Designing an antibody against a PhnB-like protein

The target is a PhnB-like domain-containing protein from Actinomycetes, and the sequence used here may be just one domain of it. The site spans a helical surface, neighboring strands and the loops around them, mixing greasy side chains with a few charged ones. The binder is an antibody Fv, made of heavy-chain and light-chain variable domains. Every structure and binding outcome below is a computer prediction, not a measurement.

Target sequence: MSFLVSCTDQDEVDYYWSRLTDGGQESQCGWCKDRYGLSWQIVPERLFELLTDPEPARAVAATKAMRGMRKIVIADLEEAVGQV

Starting design: VH: EVQLQESGPSLVKPSQTLSLTCSVTGDSRKDEYWSWIRKFPGNKLEYMGYIDNEGDTYYHPSLKSRISITRDTSKNQHYLQLSSVTTEDTATYYCANEGGRYWGEGTLVTVSA VL: DIVLTQSPATLSVTPGDSVSLSCRASQSIFFFLHWYQQKSHESPRLLIKYLFLRESGIPSRFSGSGSGTDFTLSINSVETEDFGMYFCQQNFDLPYTFGGGTKLEIK

Folding the sequences together gives this model.
Amino acid sequence: MSFLVSCTDQDEVDYYWSRLTDGGQESQCGWCKDRYGLSWQIVPERLFELLTDPEPARAVAATKAMRGMRKIVIADLEEAVGQV
Amino acid sequence: EVQLQESGPSLVKPSQTLSLTCSVTGDSRKDEYWSWIRKFPGNKLEYMGYIDNEGDTYYHPSLKSRISITRDTSKNQHYLQLSSVTTEDTATYYCANEGGRYWGEGTLVTVSA
Amino acid sequence: DIVLTQSPATLSVTPGDSVSLSCRASQSIFFFLHWYQQKSHESPRLLIKYLFLRESGIPSRFSGSGSGTDFTLSINSVETEDFGMYFCQQNFDLPYTFGGGTKLEIK
């Protein structure tokens, strides 16, 4: 069982990430487990926009950048997409 | 409305090279990544590989010594070559974009003597 | 290779029923899980990408959920057009792999 937290900005991502990983465990691609073993996905709305970008090279760049992350960092996604 | 269509021989002899063409029509982007997927008898799907917008390729490790994917952007086509085929390569072959929204109709290739 | 195991192999239902199709990964693939439909004599059709995102033109009765290793495709109120094969697919790690499929058939 896992829960999706959709965030509007990086402050919200940072807030939920820090709170849920306190006593828990970080994972990859915006996933984490809390201290009770429940799985969460902490993802900004911007991530979904980039993953579905109509230009394939931009969507692929976002995907590659996300694979290298634990907590999702919007600025790093934007940088990766902007280089294409 | 992008449309993909596979073409090539439907029957290939063992030890020969299977060669297929994927023709793309409609509003296709030159920056698109193109994939080949095959479906074996019994509904098993295998992702064979892709070619990206710069011509760089990825190949499934089990096929790496036998597979080649290439493209000709001026013709809006991309190609699959699979050498040294055996009867185990009998399958329906599909081309698709890497994101999986667009697929060709598929073409059955039978490998038999 | 990441193995995707789909269950049940066949699911027989009456139109109007709600159903859930299962896909289990041999390791965490996070939300790199996608669902395809394939009807007889047709090519695969992408339904859900990245676990949650319904592809454009796909009816809202289709939805995806999961825990990183255990995934579900839900169809609320199955329509006659929904019968066919369903495959899950992962693109978290190479080689990309597909599940063995679930056949949704009329009871």

Residues are numbered sequentially along each chain, not by an antibody scheme. At the start, the heavy chain sits against target E55, P56 and V60, while the light chain covers a broader area that includes target W31, F48, L51, M66 and R67. Each mutant is built on, and compared with, the best design so far, which we call the working design.

Following heavy-chain E98Y, the binder is predicted to bind the target much more tightly. The glutamate in CDR-H3 only grazes target V60, whereas tyrosine packs against it. A ring probably suits this nonpolar helix surface better than a charge does. Nearby, heavy-chain Y33 shifts from target V60 to A57, and heavy-chain R29 and D31 gain packing on target P54 and E55, respectively. This mutant becomes the working design.

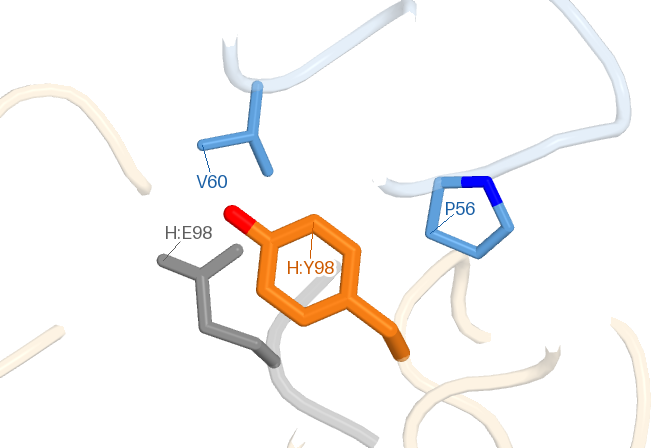
Heavy-chain E98Y beside target P56 and V60, with the old side chain in gray, the new one in orange and the target's residues in blue. These views use one predicted model apiece and draw its polar contacts as dashes; the discussion ignores those that don't recur across predictions.

With light-chain F32I, binding is expected to decrease. The phenylalanine in CDR-L1 lies against target T63 and M66, but isoleucine reaches only M66, and heavy-chain R29 also slips off target E55. Both side chains are hydrophobic, so the ring's reach is the likely difference. The phenylalanine stays.

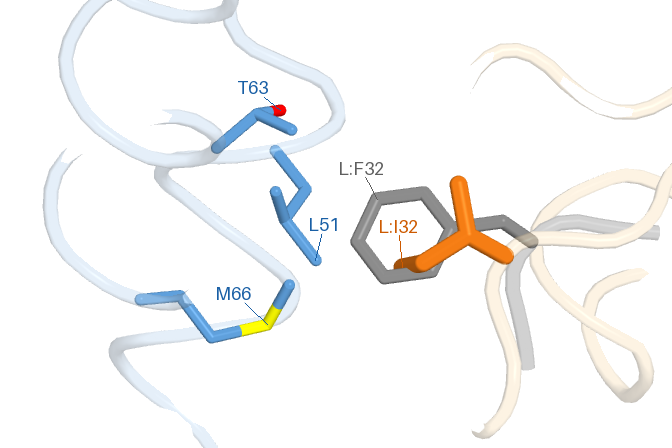
Light-chain F32I with target L51, T63 and M66.

The mutant combining heavy-chain Y33W and light-chain L51M has higher predicted affinity. In CDR-H1, tryptophan keeps the tyrosine's contacts with target P56 and A57 and extends to V60. In CDR-L2, methionine brushes target Q41, where leucine has no lasting contact. Heavy-chain Y98 also gains target P56, and light-chain F31 trades target L47 and L51 for Q41 and V43. Fuller coverage of the helix is a plausible explanation, though neither change is tested alone. Both join the working design.

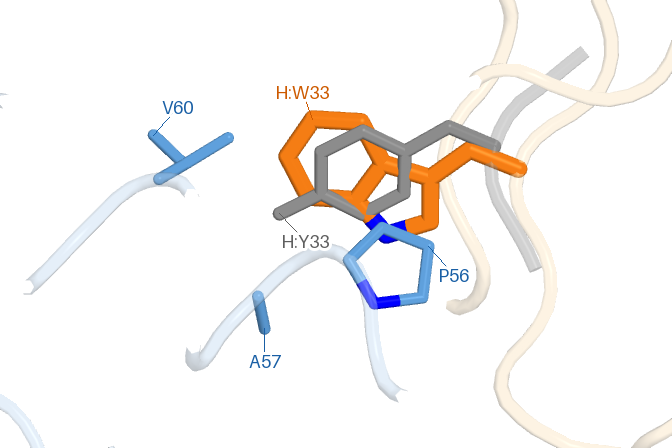
Heavy-chain Y33W with target P56, A57 and V60.

Following heavy-chain R29I, D31N and E32N, all in CDR-H1, the binder is predicted to bind less tightly. Isoleucine gives up the arginine's contact with target P54. Asparagine at 31 removes a negative charge close to target E55, but also loses the packing there and only skims P56. Asparagine at 32 settles against target P56 more closely than glutamate does. Easing the repulsion apparently does not make up for the rest, and the set is dropped.

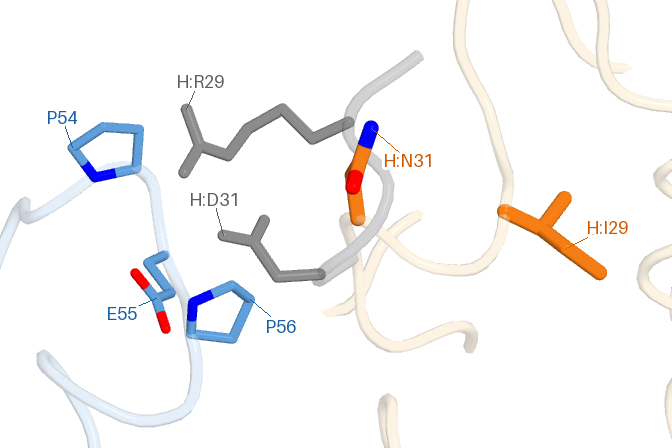
Heavy-chain D31N and R29I near target P54, E55 and P56.

Once heavy-chain E32S and light-chain L53I are in place, binding is expected to decrease. Serine loses the glutamate's faint touch on target P56, while isoleucine in CDR-L2 rests on target F48 just as leucine does. These small differences do not explain the result. Neither change is kept.

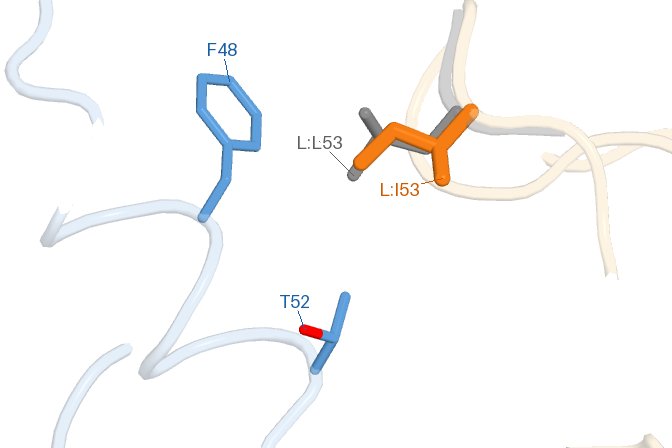
Light-chain L53I with target F48 and T52.

For heavy-chain E32F with light-chain D93G, predicted affinity falls sharply. Phenylalanine, like glutamate, hardly meets target P56. Glycine in CDR-L3 removes the aspartate's salt bridge to target R67, and heavy-chain R29 and Y98 lose their packing on target P54 and P56, respectively. The missing charge pair is a natural suspect, and glycine may also loosen the loop, but the two changes cannot be separated. The working design stands.

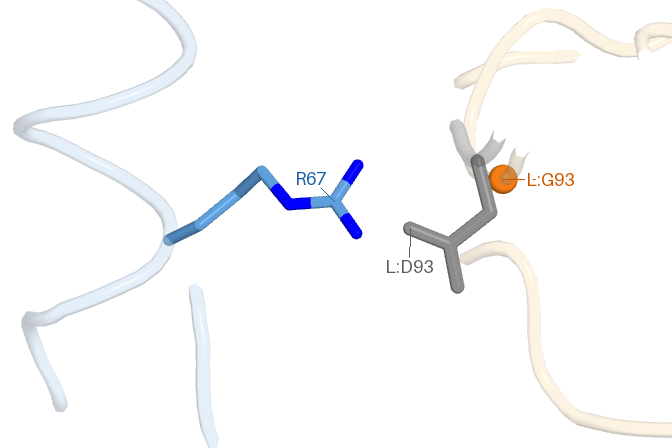
Light-chain D93G beside target R67.

Following light-chain F31R, the binder is predicted to bind far less tightly. This CDR-L1 phenylalanine nestles among target W31, Q41, V43, F48 and M66. Arginine hydrogen-bonds to Q41 and retains F48 but loses the others, and light-chain Y50 comes away from target F48. A long, charged side chain is probably costly in such a greasy spot, so the change is set aside.

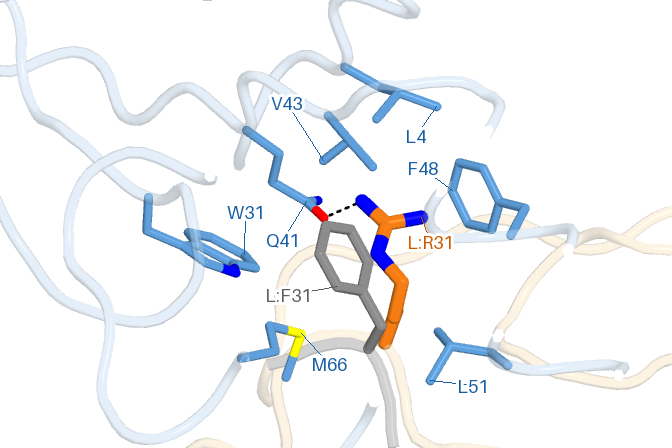
Light-chain F31R among target W31, Q41, V43, F48 and M66.

With heavy-chain E32F, light-chain F30I and light-chain K49L together, binding is expected to decrease greatly. The new heavy-chain ring only grazes target P54. Isoleucine in CDR-L1 holds target C29 and W31 but loses Q28, and leucine in the framework has a weaker contact with target T52 than lysine does. Several modest losses may add up. Heavy-chain E32F also appears in the earlier pair with a steep drop, which casts suspicion on it without isolating it. None is kept.

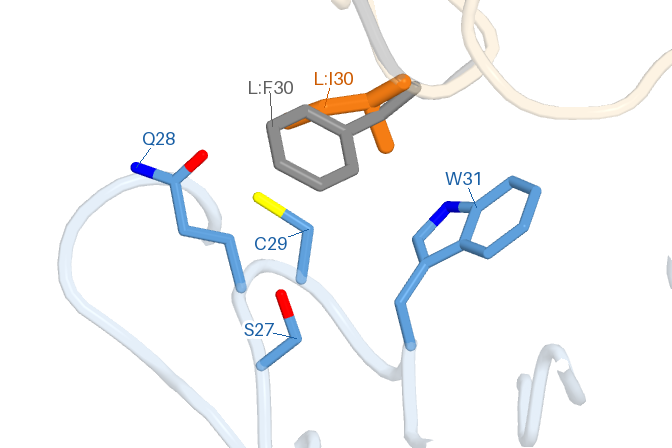
Light-chain F30I with target Q28, C29 and W31.

The mutant carrying light-chain F30T, F52W and F92W gains predicted affinity. Threonine keeps target Q28 and C29 but lets go of W31. In CDR-L2, tryptophan at 52 adds target S2, F3 and W31 to the phenylalanine's L4 and F48, and hydrogen-bonds to Q41, something a phenylalanine side chain cannot do. In CDR-L3, tryptophan at 92 keeps the packing and backbone hydrogen bond with target R67 and spreads onto Q28, C29 and M66. Light-chain F31 meanwhile exchanges target V43 and F48 for L51. The larger rings seem to cover the site better, perhaps given room by the small threonine. All three enter the working design.

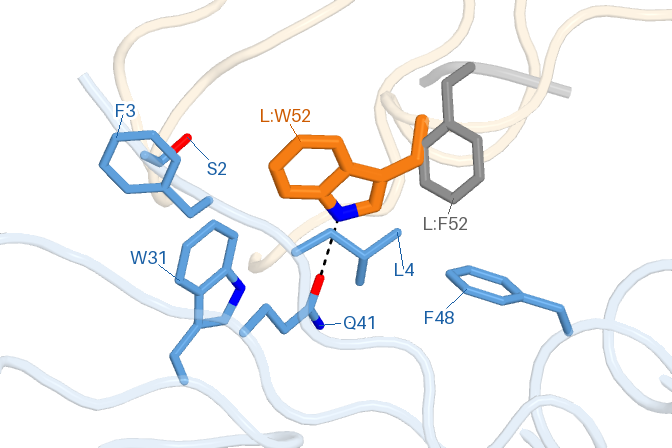
Light-chain F52W with target S2, F3, L4, W31, Q41 and F48.

Following heavy-chain Y98F, the binder is predicted to bind about as tightly as the working design. Either ring packs on target P56 and V60, suggesting that the hydroxyl adds little. Tyrosine is retained.

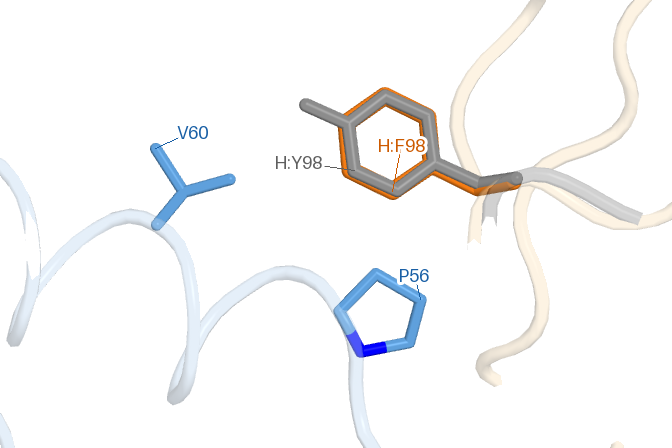
Heavy-chain Y98F against target P56 and V60.

With light-chain F31N, binding is expected to stay roughly level. Asparagine keeps the contact with target Q41 and loses L51 and M66. Losing the ring is therefore tolerable here, unlike in the arginine mutant. A small neutral side chain may be easier to house, or light-chain W52, absent then, may now cover enough of this patch. The working design keeps phenylalanine.

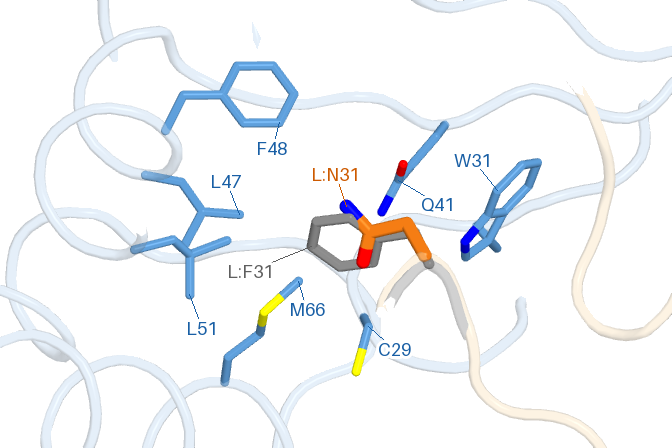
Light-chain F31N with target Q41, L51 and M66.

The heavy-chain R29S mutant's predicted affinity is essentially maintained. Serine makes no consistent contact with the target, so the arginine's packing on target P54 appears dispensable. With nothing gained, arginine stays.

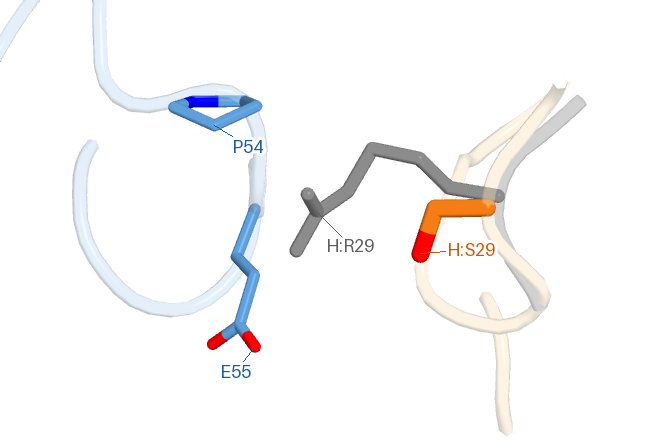
Heavy-chain R29S near target P54 and E55.

Following heavy-chain R29I and light-chain W52F, the binder is predicted to bind less tightly. Isoleucine again loses target P54. Phenylalanine holds target L4 and F48 but gives up S2, F3, W31 and the hydrogen bond to Q41, and light-chain M51 loses its packing on target W31. Since serine is tolerated at heavy-chain 29, the missing tryptophan is the likelier cause, although isoleucine could carry a cost of its own. The pair is dropped.

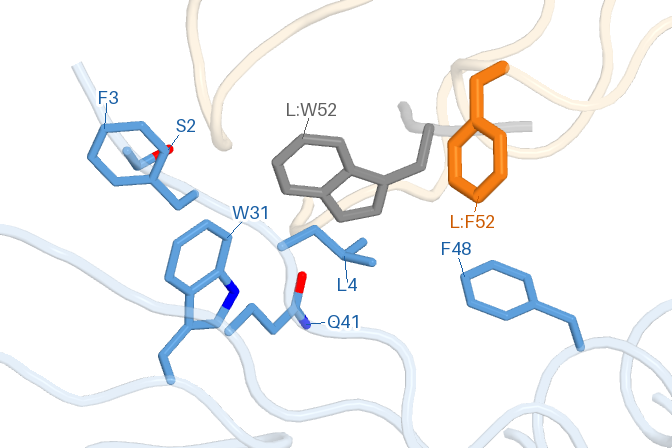
Light-chain W52F with target S2, F3, L4, W31, Q41 and F48.

When heavy-chain R29I is paired with light-chain W52P, binding is expected to decrease. Isoleucine still has no stable contact, and proline keeps only target F48. Light-chain M51 leaves target W31, and the backbone hydrogen bond from light-chain G66 to target S2 disappears. This again suggests that the tryptophan anchors the binder on the strands, with the same caveat about isoleucine. Neither change is kept.

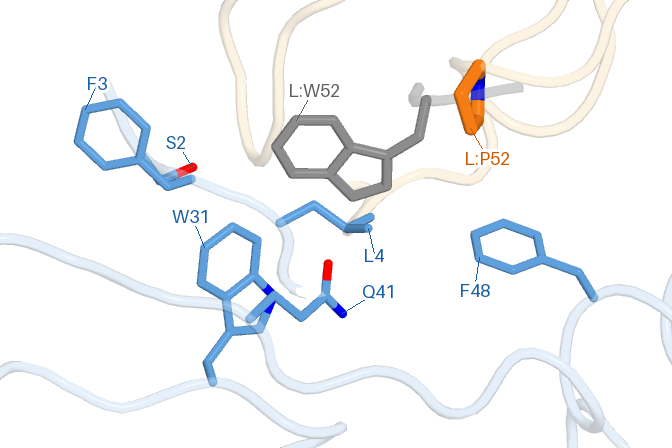
Light-chain W52P with target S2, F3, L4, W31, Q41 and F48.

The mutant with heavy-chain Y98L and light-chain W92R shows a large drop in predicted affinity. Leucine only skims target P56 and V60. Arginine preserves the backbone hydrogen bond to target R67, but loses the tryptophan's packing and puts a positive charge beside that same arginine. Either change could be responsible, and both are discarded.

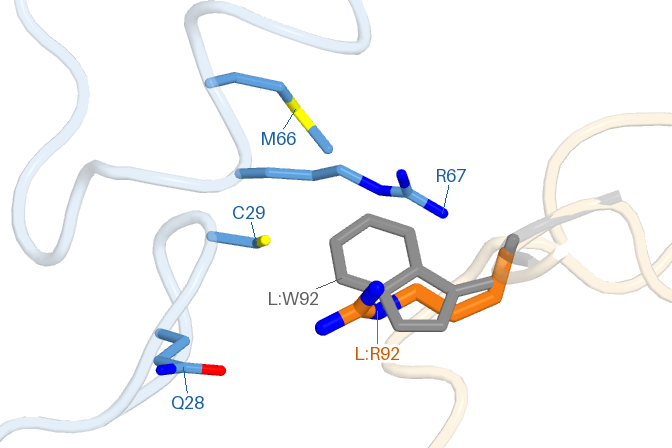
Light-chain W92R with target Q28, C29, M66 and R67.

The best design overall carries heavy-chain Y33W and E98Y with light-chain F30T, L51M, F52W and F92W. It is predicted to bind much better than the starting design, and its interface is modelled with confidence.

Final design: VH: EVQLQESGPSLVKPSQTLSLTCSVTGDSRKDEWWSWIRKFPGNKLEYMGYIDNEGDTYYHPSLKSRISITRDTSKNQHYLQLSSVTTEDTATYYCANYGGRYWGEGTLVTVSA VL: DIVLTQSPATLSVTPGDSVSLSCRASQSITFFLHWYQQKSHESPRLLIKYMWLRESGIPSRFSGSGSGTDFTLSINSVETEDFGMYFCQQNWDLPYTFGGGTKLEIK

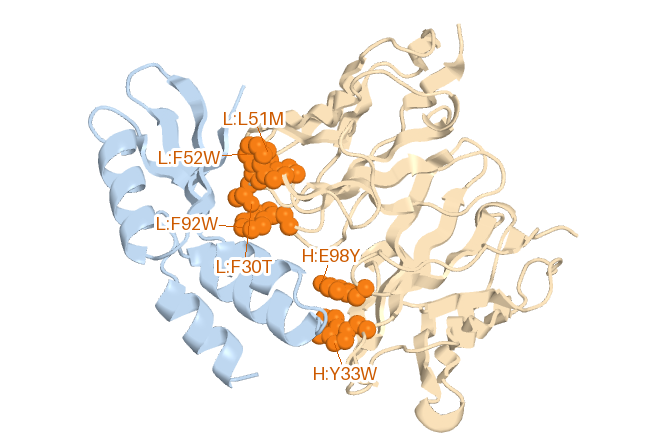
The whole final complex, with the target in pale blue, the binder in pale orange and the side chains that differ from the start as orange spheres.

For this target, the predictions favor aromatic rings spread across the site. The helix bearing target P56, A57 and V60 suits tyrosine or phenylalanine at heavy-chain 98, and probably tryptophan at heavy-chain 33. Target T63 and M66 prefer phenylalanine to isoleucine at light-chain 32. With less certainty, since these changes come in groups, the predictions favor tryptophan at light-chain 52 to cover the strands and hydrogen-bond to target Q41, tryptophan at light-chain 92 to span target Q28, C29, M66 and R67, and aspartate at light-chain 93 to pair with R67.

In the final design, heavy-chain 29 accepts serine and light-chain 31 accepts asparagine with little predicted effect. The predictions argue against glutamate at heavy-chain 98 and arginine at light-chain 31 and, more tentatively, against phenylalanine at heavy-chain 32, a positive charge beside target R67, or smaller side chains in place of the light-chain tryptophans.